Editing a nanobody against an Fe/B12 periplasmic-binding protein

The target is an Fe/B12 periplasmic-binding domain-containing protein from Bacteroidota.

Target sequence: MLSEIVSPNPEAPVMVIFGGSPIRRAEVLNLIKSIDADITAYGVLSQEEGLQLLQSLPLVSLVLIGGRYTEDQRFAIKQFIADKLPHTAVTEPGWAYTYNDENIKKDLTKKLAEKMIIRNINNKTK

Starting nanobody, numbered sequentially rather than by an antibody scheme: QVQLVESGGGLVQAEGSLRLSCLVSGDIFNVFYMGWYRQAPGKQREFVARIFNDGRIDYADSVRGRFTISKDNSKKTLYLQMGSLQPEDTAVYYCRLLAGRQYWGQGTQVTVSS

Here is the predicted structure of the unmutated complex.
Amino acid sequence: MLSEIVSPNPEAPVMVIFGGSPIRRAEVLNLIKSIDADITAYGVLSQEEGLQLLQSLPLVSLVLIGGRYTEDQRFAIKQFIADKLPHTAVTEPGWAYTYNDENIKKDLTKKLAEKMIIRNINNKTK
Amino acid sequence: QVQLVESGGGLVQAEGSLRLSCLVSGDIFNVFYMGWYRQAPGKQREFVARIFNDGRIDYADSVRGRFTISKDNSKKTLYLQMGSLQPEDTAVYYCRLLAGRQYWGQGTQVTVSS
Repeated sequence: MLSEIVSPNPEAPVMVIFGGSPIRRAEVLNLIKSIDADITAYGVLSQEEGLQLLQSLPLVSLVLIGGRYTEDQRFAIKQFIADKLPHTAVTEPGWAYTYNDENIKKDLTKKLAEKMIIRNINNKTK
Repeated sequence: QVQLVESGGGLVQAEGSLRLSCLVSGDIFNVFYMGWYRQAPGKQREFVARIFNDGRIDYADSVRGRFTISKDNSKKTLYLQMGSLQPEDTAVYYCRLLAGRQYWGQGTQVTVSS
């Protein structure tokens, strides 16, 4: 079953989570809910489902690649993002930093803020 | 442009049945799923049922066994057969399409009287 957090704001940032199991996917989605930000999030359980979903989304702010995805799966997902979604950030718990909820929340918060900060700097020229 | 138009809502007695339709107009690409959501007065919009392009079907626990989602690709129409209706099923029912973008219909009212 696809897991969703659907913001009432259609302009809310969109996030896609490549989860390794239903339990871990649910835990990550609960962590995202704990971030005080208005986000639409989709949780998938396979590379194939996730890539199909990414093809269906015009704008994605952030992709989380779960720690149980293999190096080959991870490379394919990141290559798709580089080719089709060049402004999408990627977070890789257990690969880019130690896997725990504190580090995941920290990196999610940092990367979501970077998207908003970059946009605000551009709007404030000079 | 893509538009979703729901129909089939109305007033029905408890234990009754209704069939909702959602006609999709326009060209769509990269369909991920089509589905139904509902919103009761004073509540948040909630998931009811969805059918994925590969044929997988999800139901909310509250409607499993009572509602059946289906589609007819030749008619570009999504259906929701609702049986054993209860007053708590009273809501505005919305069609949703996730395909290149997210699309919503205008909604159709379903009212179940006791």

Every structure and change in binding described here is a computed prediction, not a lab measurement.

Design 1. The binder takes two CDR2 edits, R50→W and R56→H, and the predicted result is a loss relative to the starting sequence. Both trade a flexible, positive side chain for an aromatic ring. Neither version can be placed reliably on the target, so contacts cannot explain the loss. The start remains the parent sequence, the best so far and the base for the next edit.

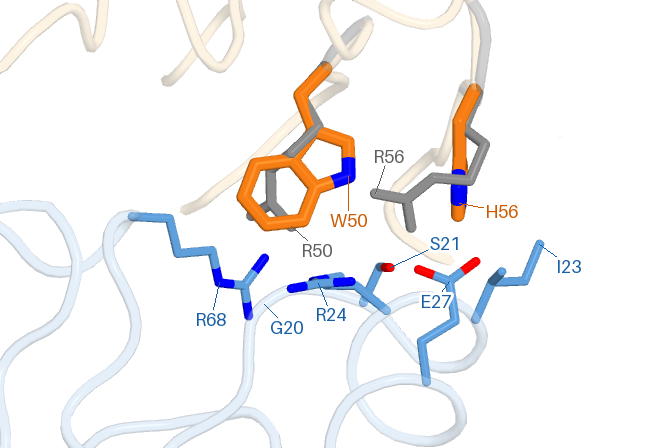
R50→W and R56→H, with the old binder laid onto the new pose, showing old side chains in gray, new ones in orange and target residues, including I23, R24 and E27, in blue. The close-ups each come from a single predicted structure, whose polar contacts are dashed; the description keeps to bonds found in a majority of the models.

Design 2. With D58→E in CDR2, predicted binding goes up. The binder now has a well-defined pose, in which E58 rests against target M1 and hydrogen bonds to the backbone of target L2. The charge is unchanged, so glutamate's extra carbon may supply the reach needed to meet the start of the target chain. The edit joins the parent sequence.

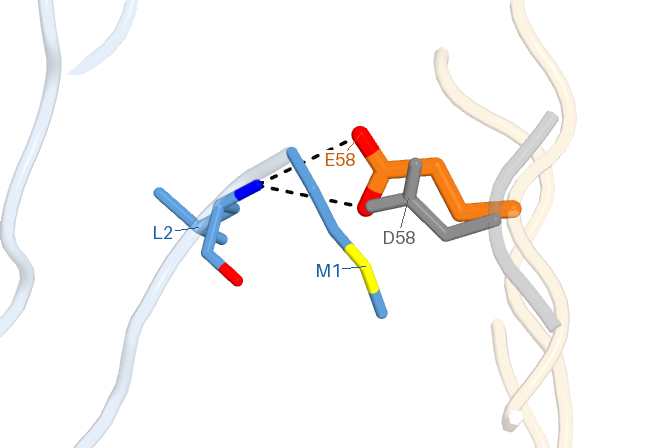
D58→E with target M1 and L2.

Design 3. Carrying N30→R and Y33→F in CDR1, the binder is predicted to bind far better than the parent sequence. N30 meets a target helix at S56, while the longer arginine lies against neighboring Q55 and hydrogen bonds to it. F33 keeps tyrosine's contact with target L2 but gives up its hydrogen bond to target E4, a residue that the binder's framework Y37 now touches. The gain comes despite binder E58 nearing the like-charged target E49. Neither edit can take sole credit, and both are carried forward.

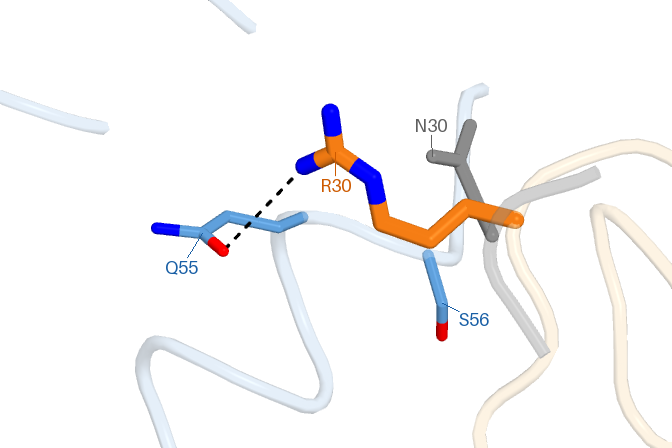
N30→R with target Q55 and S56.

Design 4. Checked in silico, N53→S looks like a wash. Neither asparagine nor serine makes a lasting target contact from this CDR2 position, which probably explains why exchanging these small polar residues matters so little. The parent sequence keeps N53.

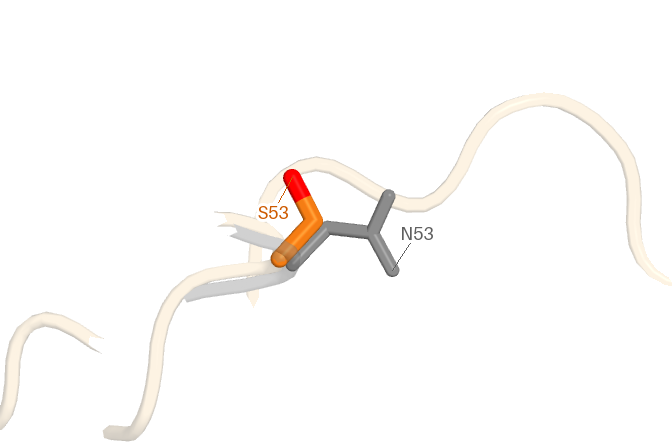
N53→S, with no target residue close enough to draw.

Design 5. Relative to the parent sequence, Q102→Y in CDR3 is expected to bind far worse. Glutamine sits against P10 in a target loop. Tyrosine keeps that contact, touches target V6 and T40, and hydrogen bonds to the backbone of target S7 and N9. These contacts look attractive and do not explain the large drop. Q102 stays.

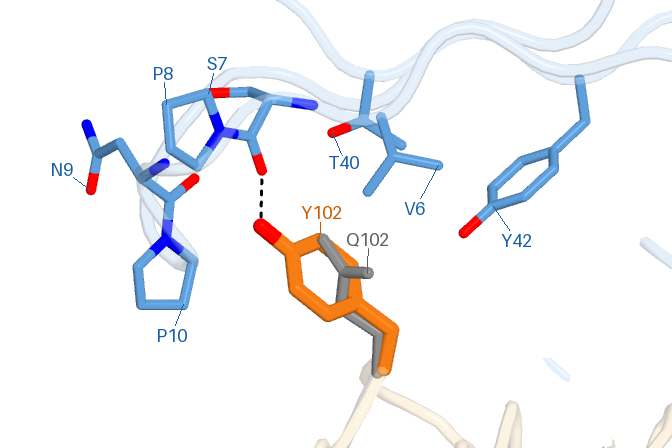
Q102→Y with target V6 through P10, T40 and Y42.

Design 6. The model suggests that F52→I in CDR2 leaves affinity much lower than before. The phenylalanine ring leans on target L2, whereas isoleucine finds no consistent partner. Being hydrophobic is apparently not enough here: a shorter, branched side chain seems unable to cover the leucine as the ring does. The edit is dropped.

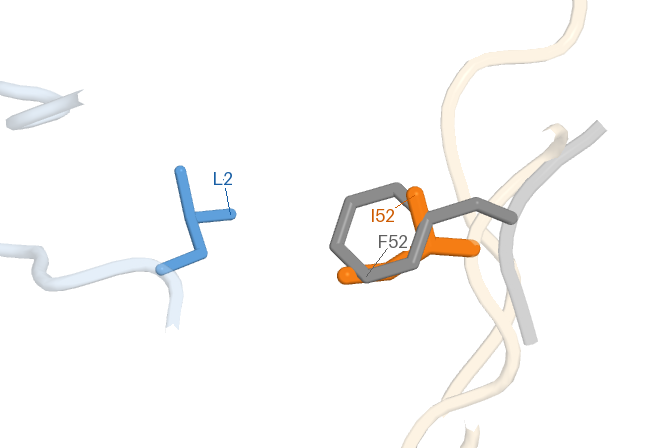
F52→I with target L2.

Design 7. For F52→I combined with Q102→N, the computed result is a large loss relative to the parent sequence. The ring's contact with target L2 disappears again. Binder position 102 trades contact with target P10 for a hydrogen bond to target Y42, and binder R96 leaves target V6. Since F52→I is very costly alone, the effect of asparagine is unclear, beyond its failure to rescue the design. Neither edit is kept.

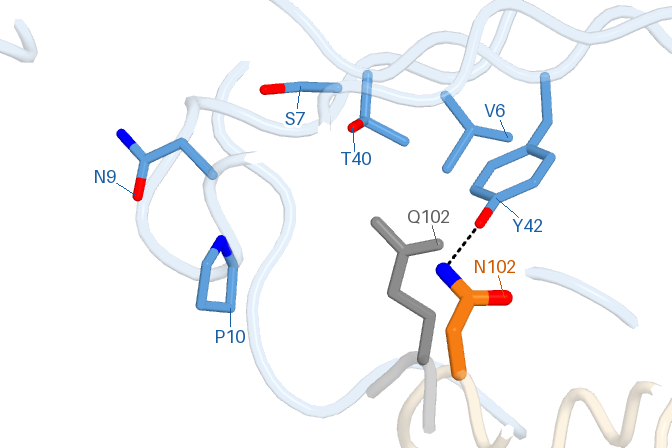
Q102→N with target residues including P10, T40 and Y42.

Design 8. With V31→I in CDR1 and D54→S in CDR2, predicted binding stays about level. The larger isoleucine just grazes target S56, where valine has no regular contact, and serine gives up aspartate's faint touch on target Q52. Both positions appear to lie at the rim of the interface, where little is at stake. The parent sequence is unchanged.

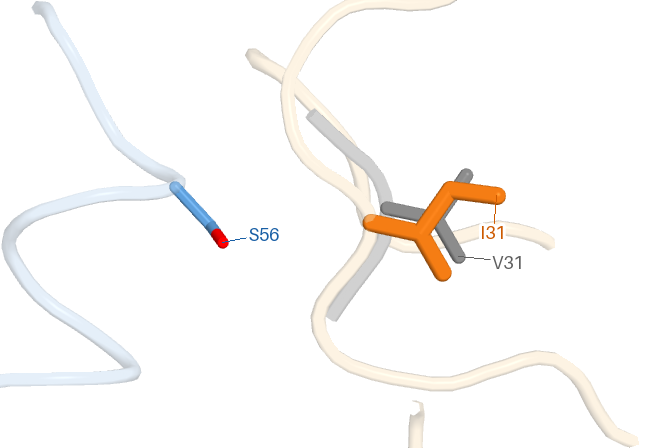
V31→I with target S56.

Design 9. Carrying N53→S and G100→R, the binder is modelled as binding far worse. Binder position 53 still has no stable contact. In CDR3, G100 forms a backbone-to-backbone hydrogen bond with target S56, which arginine replaces with a contact on target P58. Because N53→S is neutral alone, G100→R is the likely cause, perhaps because glycine permits a backbone shape or close approach that arginine cannot. Both edits are discarded.

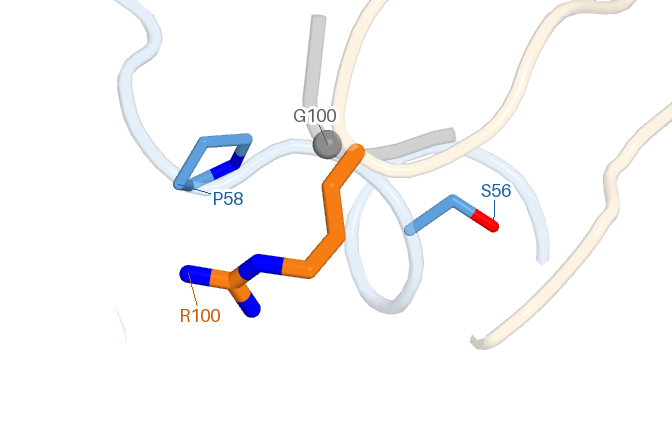
G100→R with target S56 and P58.

Design 10. In silico, V31→I with R96→K looks like an upgrade. I31 again brushes target S56. In CDR3, lysine preserves arginine's salt bridge to target E4 and hydrogen bond to target Y42, both strand residues, but lets go of target V6. Binder Y37 and R45 now reach that valine, binder F33 gains target Y42, and binder E58 is no longer close to target E49. The slimmer lysine may let its neighbors settle in. The neutral result of design 8 also points toward R96→K, though that edit is not isolated. Both edits enter the parent sequence.

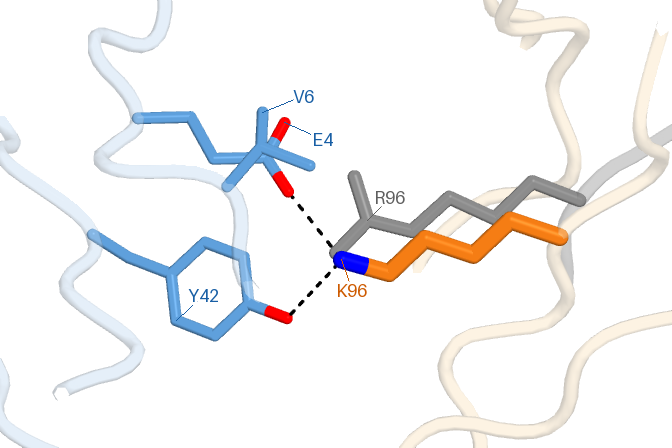
R96→K with target E4, V6 and Y42.

Design 11. Relative to this new parent sequence, I31→N with E58→L is expected to bind far worse. The model can no longer settle on a pose. I31 offers only a glancing touch on target S56, while E58 holds target M1 and the backbone of L2. A leucine side chain cannot make that hydrogen bond, so it is the stronger suspect, although the two effects cannot be separated. Neither edit survives.

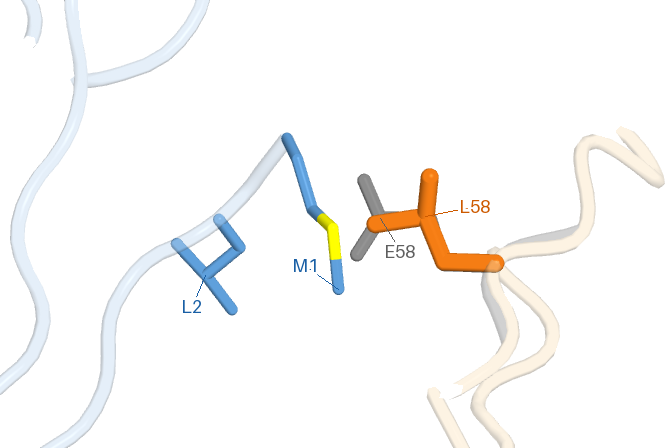
E58→L, laid onto the earlier design's pose, with target M1 and L2.

Design 12. The model suggests that R50→P and Y59→I, both in CDR2, leave affinity far lower. In the parent sequence, R50 lies along target L2 and forms a salt bridge with target E4, while Y59 only skims target M1. The variant has no dependable placement. Proline removes the positive charge and may distort the backbone, a plausible cause, though Y59→I could contribute. Both are set aside.

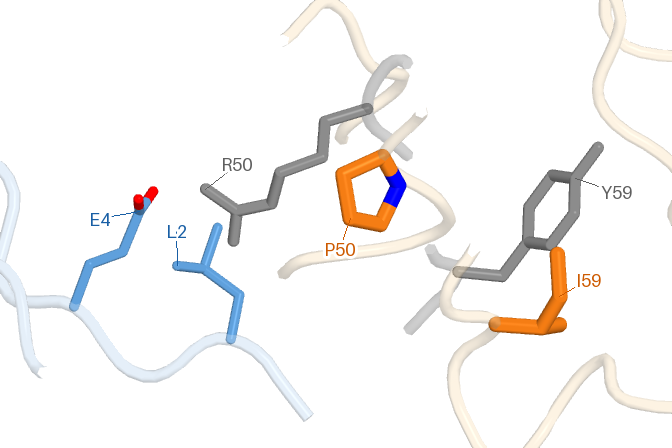
R50→P and Y59→I with target L2 and E4.

Design 13. Pairing K96→R with G100→R in CDR3 gives a large predicted loss. R96 keeps the links to target E4 and Y42 and reclaims target V6, while binder Y37 and R45 lose that valine and binder F33 loses target Y42. This undoes the packing gained in design 10. R100 again exchanges the backbone bond with target S56 for contact with target P58. Both edits may hurt, and the parent sequence stands.

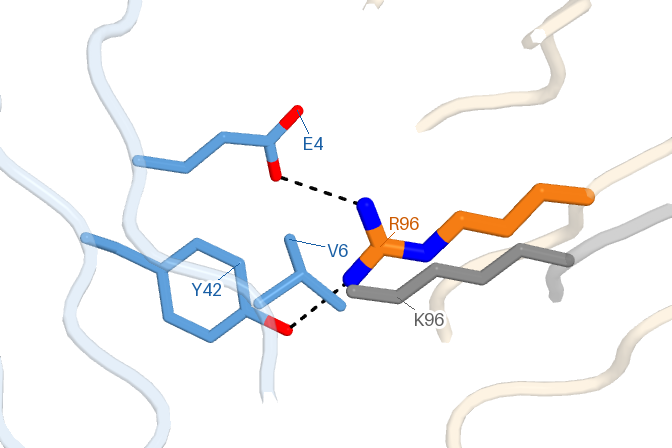
K96→R with target E4, V6 and Y42.

Design 14. With E58→T and K96→R, computed binding falls sharply. Threonine loses glutamate's hold on target M1 and L2, which fits the idea that this position needs both length and a hydrogen bond acceptor. With arginine back, binder F33, Y37 and R45 shed the same contacts as in design 13. New contacts from binder R30 to target S56 and binder F32 to target L2 apparently cannot compensate. The pair is dropped.

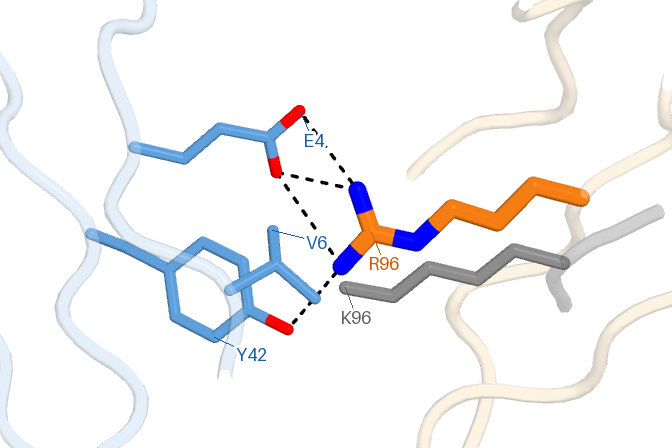
K96→R beside target E4, V6 and Y42.

Design 15. Carrying R101→F in CDR3, the binder is predicted to bind much worse than the parent sequence. Arginine makes only light contact with target P10, E11, S56 and L57, whereas phenylalanine settles on target P58. Elsewhere, binder R45 loses target V6 and P8, and binder Q102 swaps a hydrogen bond with the backbone of target S7 for one with target Y42. The ring may gain its own contact at the cost of shifting its neighbors along the target loop. R101 stays.

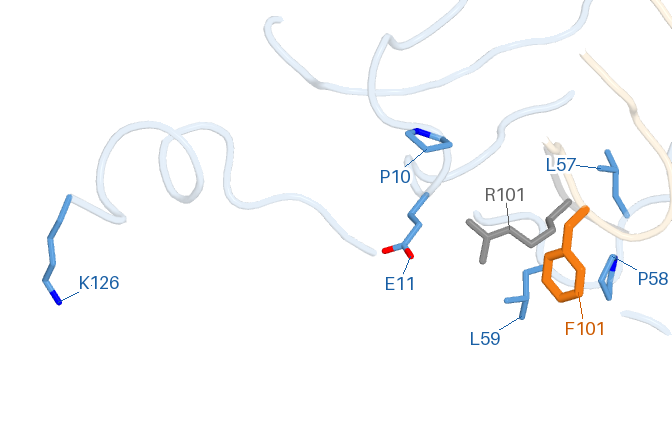
R101→F with target residues including P10, E11, L57 and P58.

Design 16. Checked computationally, F33→K in CDR1 with R56→N in CDR2 looks like a major downgrade. No convincing bound arrangement remains. In the parent sequence, F33 nestles against target L2 and Y42, and R56 forms a salt bridge with E49 on the target helix. One edit puts a charge into a hydrophobic contact and the other removes a paired charge, so either could be responsible. Neither is retained.

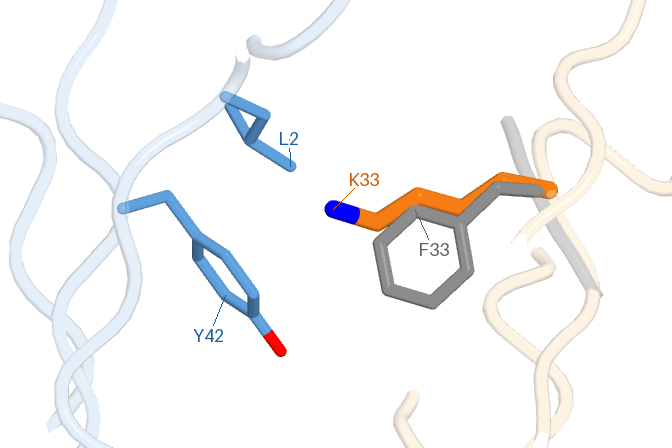
F33→K, laid onto the earlier design's pose, with target L2 and Y42.

Design 17. Relative to the parent sequence, L98→F in CDR3 is expected to bind far worse. Leucine fits against target Y42 and L57, and with phenylalanine the binder's position becomes uncertain. Both side chains are hydrophobic, so the likely problem is fit, with too little room for a rigid ring. L98 is kept.

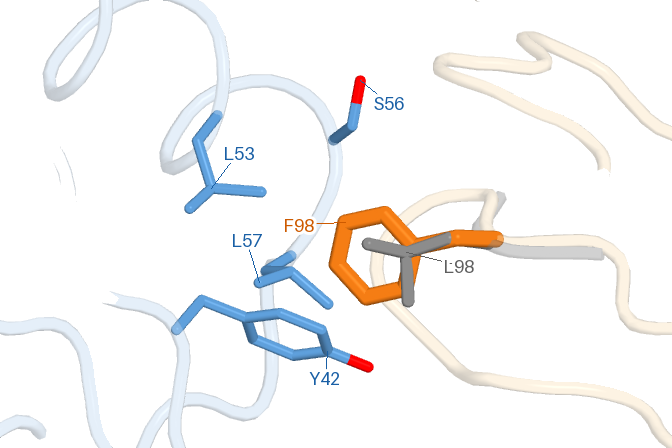
L98→F, laid onto the earlier design's pose, with target Y42, L53, S56 and L57.

Design 18. The model suggests that R30→K with L98→G leaves affinity far lower than before. Again there is no trustworthy pose. Lysine keeps the charge of binder R30 but may not reproduce its contacts with target Q55, and glycine removes the side chain that meets target Y42 and L57. Together with design 17, this hints that position 98 needs something leucine-sized, though R30→K may share the blame. Neither edit is adopted.

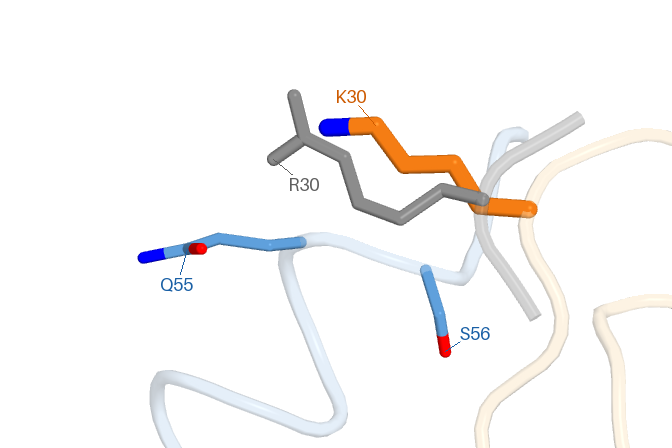
R30→K with target Q55 and S56.

The best overall is design 10, which carries N30→R, V31→I, Y33→F, D58→E and R96→K. Its interface is confidently modelled, and it is predicted to bind far better than the start.

Final sequence: QVQLVESGGGLVQAEGSLRLSCLVSGDIFRIFFMGWYRQAPGKQREFVARIFNDGRIEYADSVRGRFTISKDNSKKTLYLQMGSLQPEDTAVYYCKLLAGRQYWGQGTQVTVSS

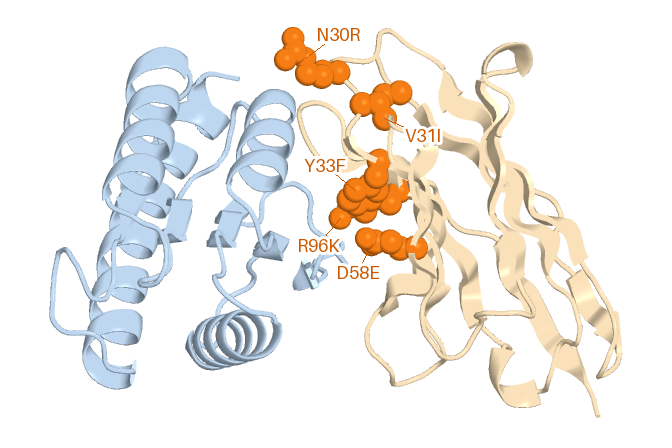
The whole final complex, with the target in pale blue, the binder in pale orange and side chains that differ from the start as orange spheres.

The predictions favor a binder that covers the target's L2, Y42 and L57 with well-fitted hydrophobic side chains: aromatic rings at binder positions 33 and 52, and leucine at 98. Around these, they favor positive charges facing the target's glutamates, with R50 and K96 on target E4 and R56 on target E49. At binder position 58, glutamate seems to have the reach and chemistry to bond with the backbone of target L2.

In the modelled complex, binder R30, F32 and the backbone of G100 hold the target helix from Q52 to S56, while binder Q102 follows the target loop from S7 to P10. The framework contributes too, with Y37, R45 and W104 gathered on target V6 and F47 on target M1, although no edit tests those positions.

The predictions argue against isoleucine at binder position 52 and against aromatic replacements at 98, 101 or 102. With less certainty, because the evidence comes from paired edits, they also discourage a bulky residue at 100, a charge at 33, a return to arginine at 96, and removing the charged side chains at 50, 56 or 58. The most room for conservative change appears to be at the rim, at binder positions 31, 53 and 54.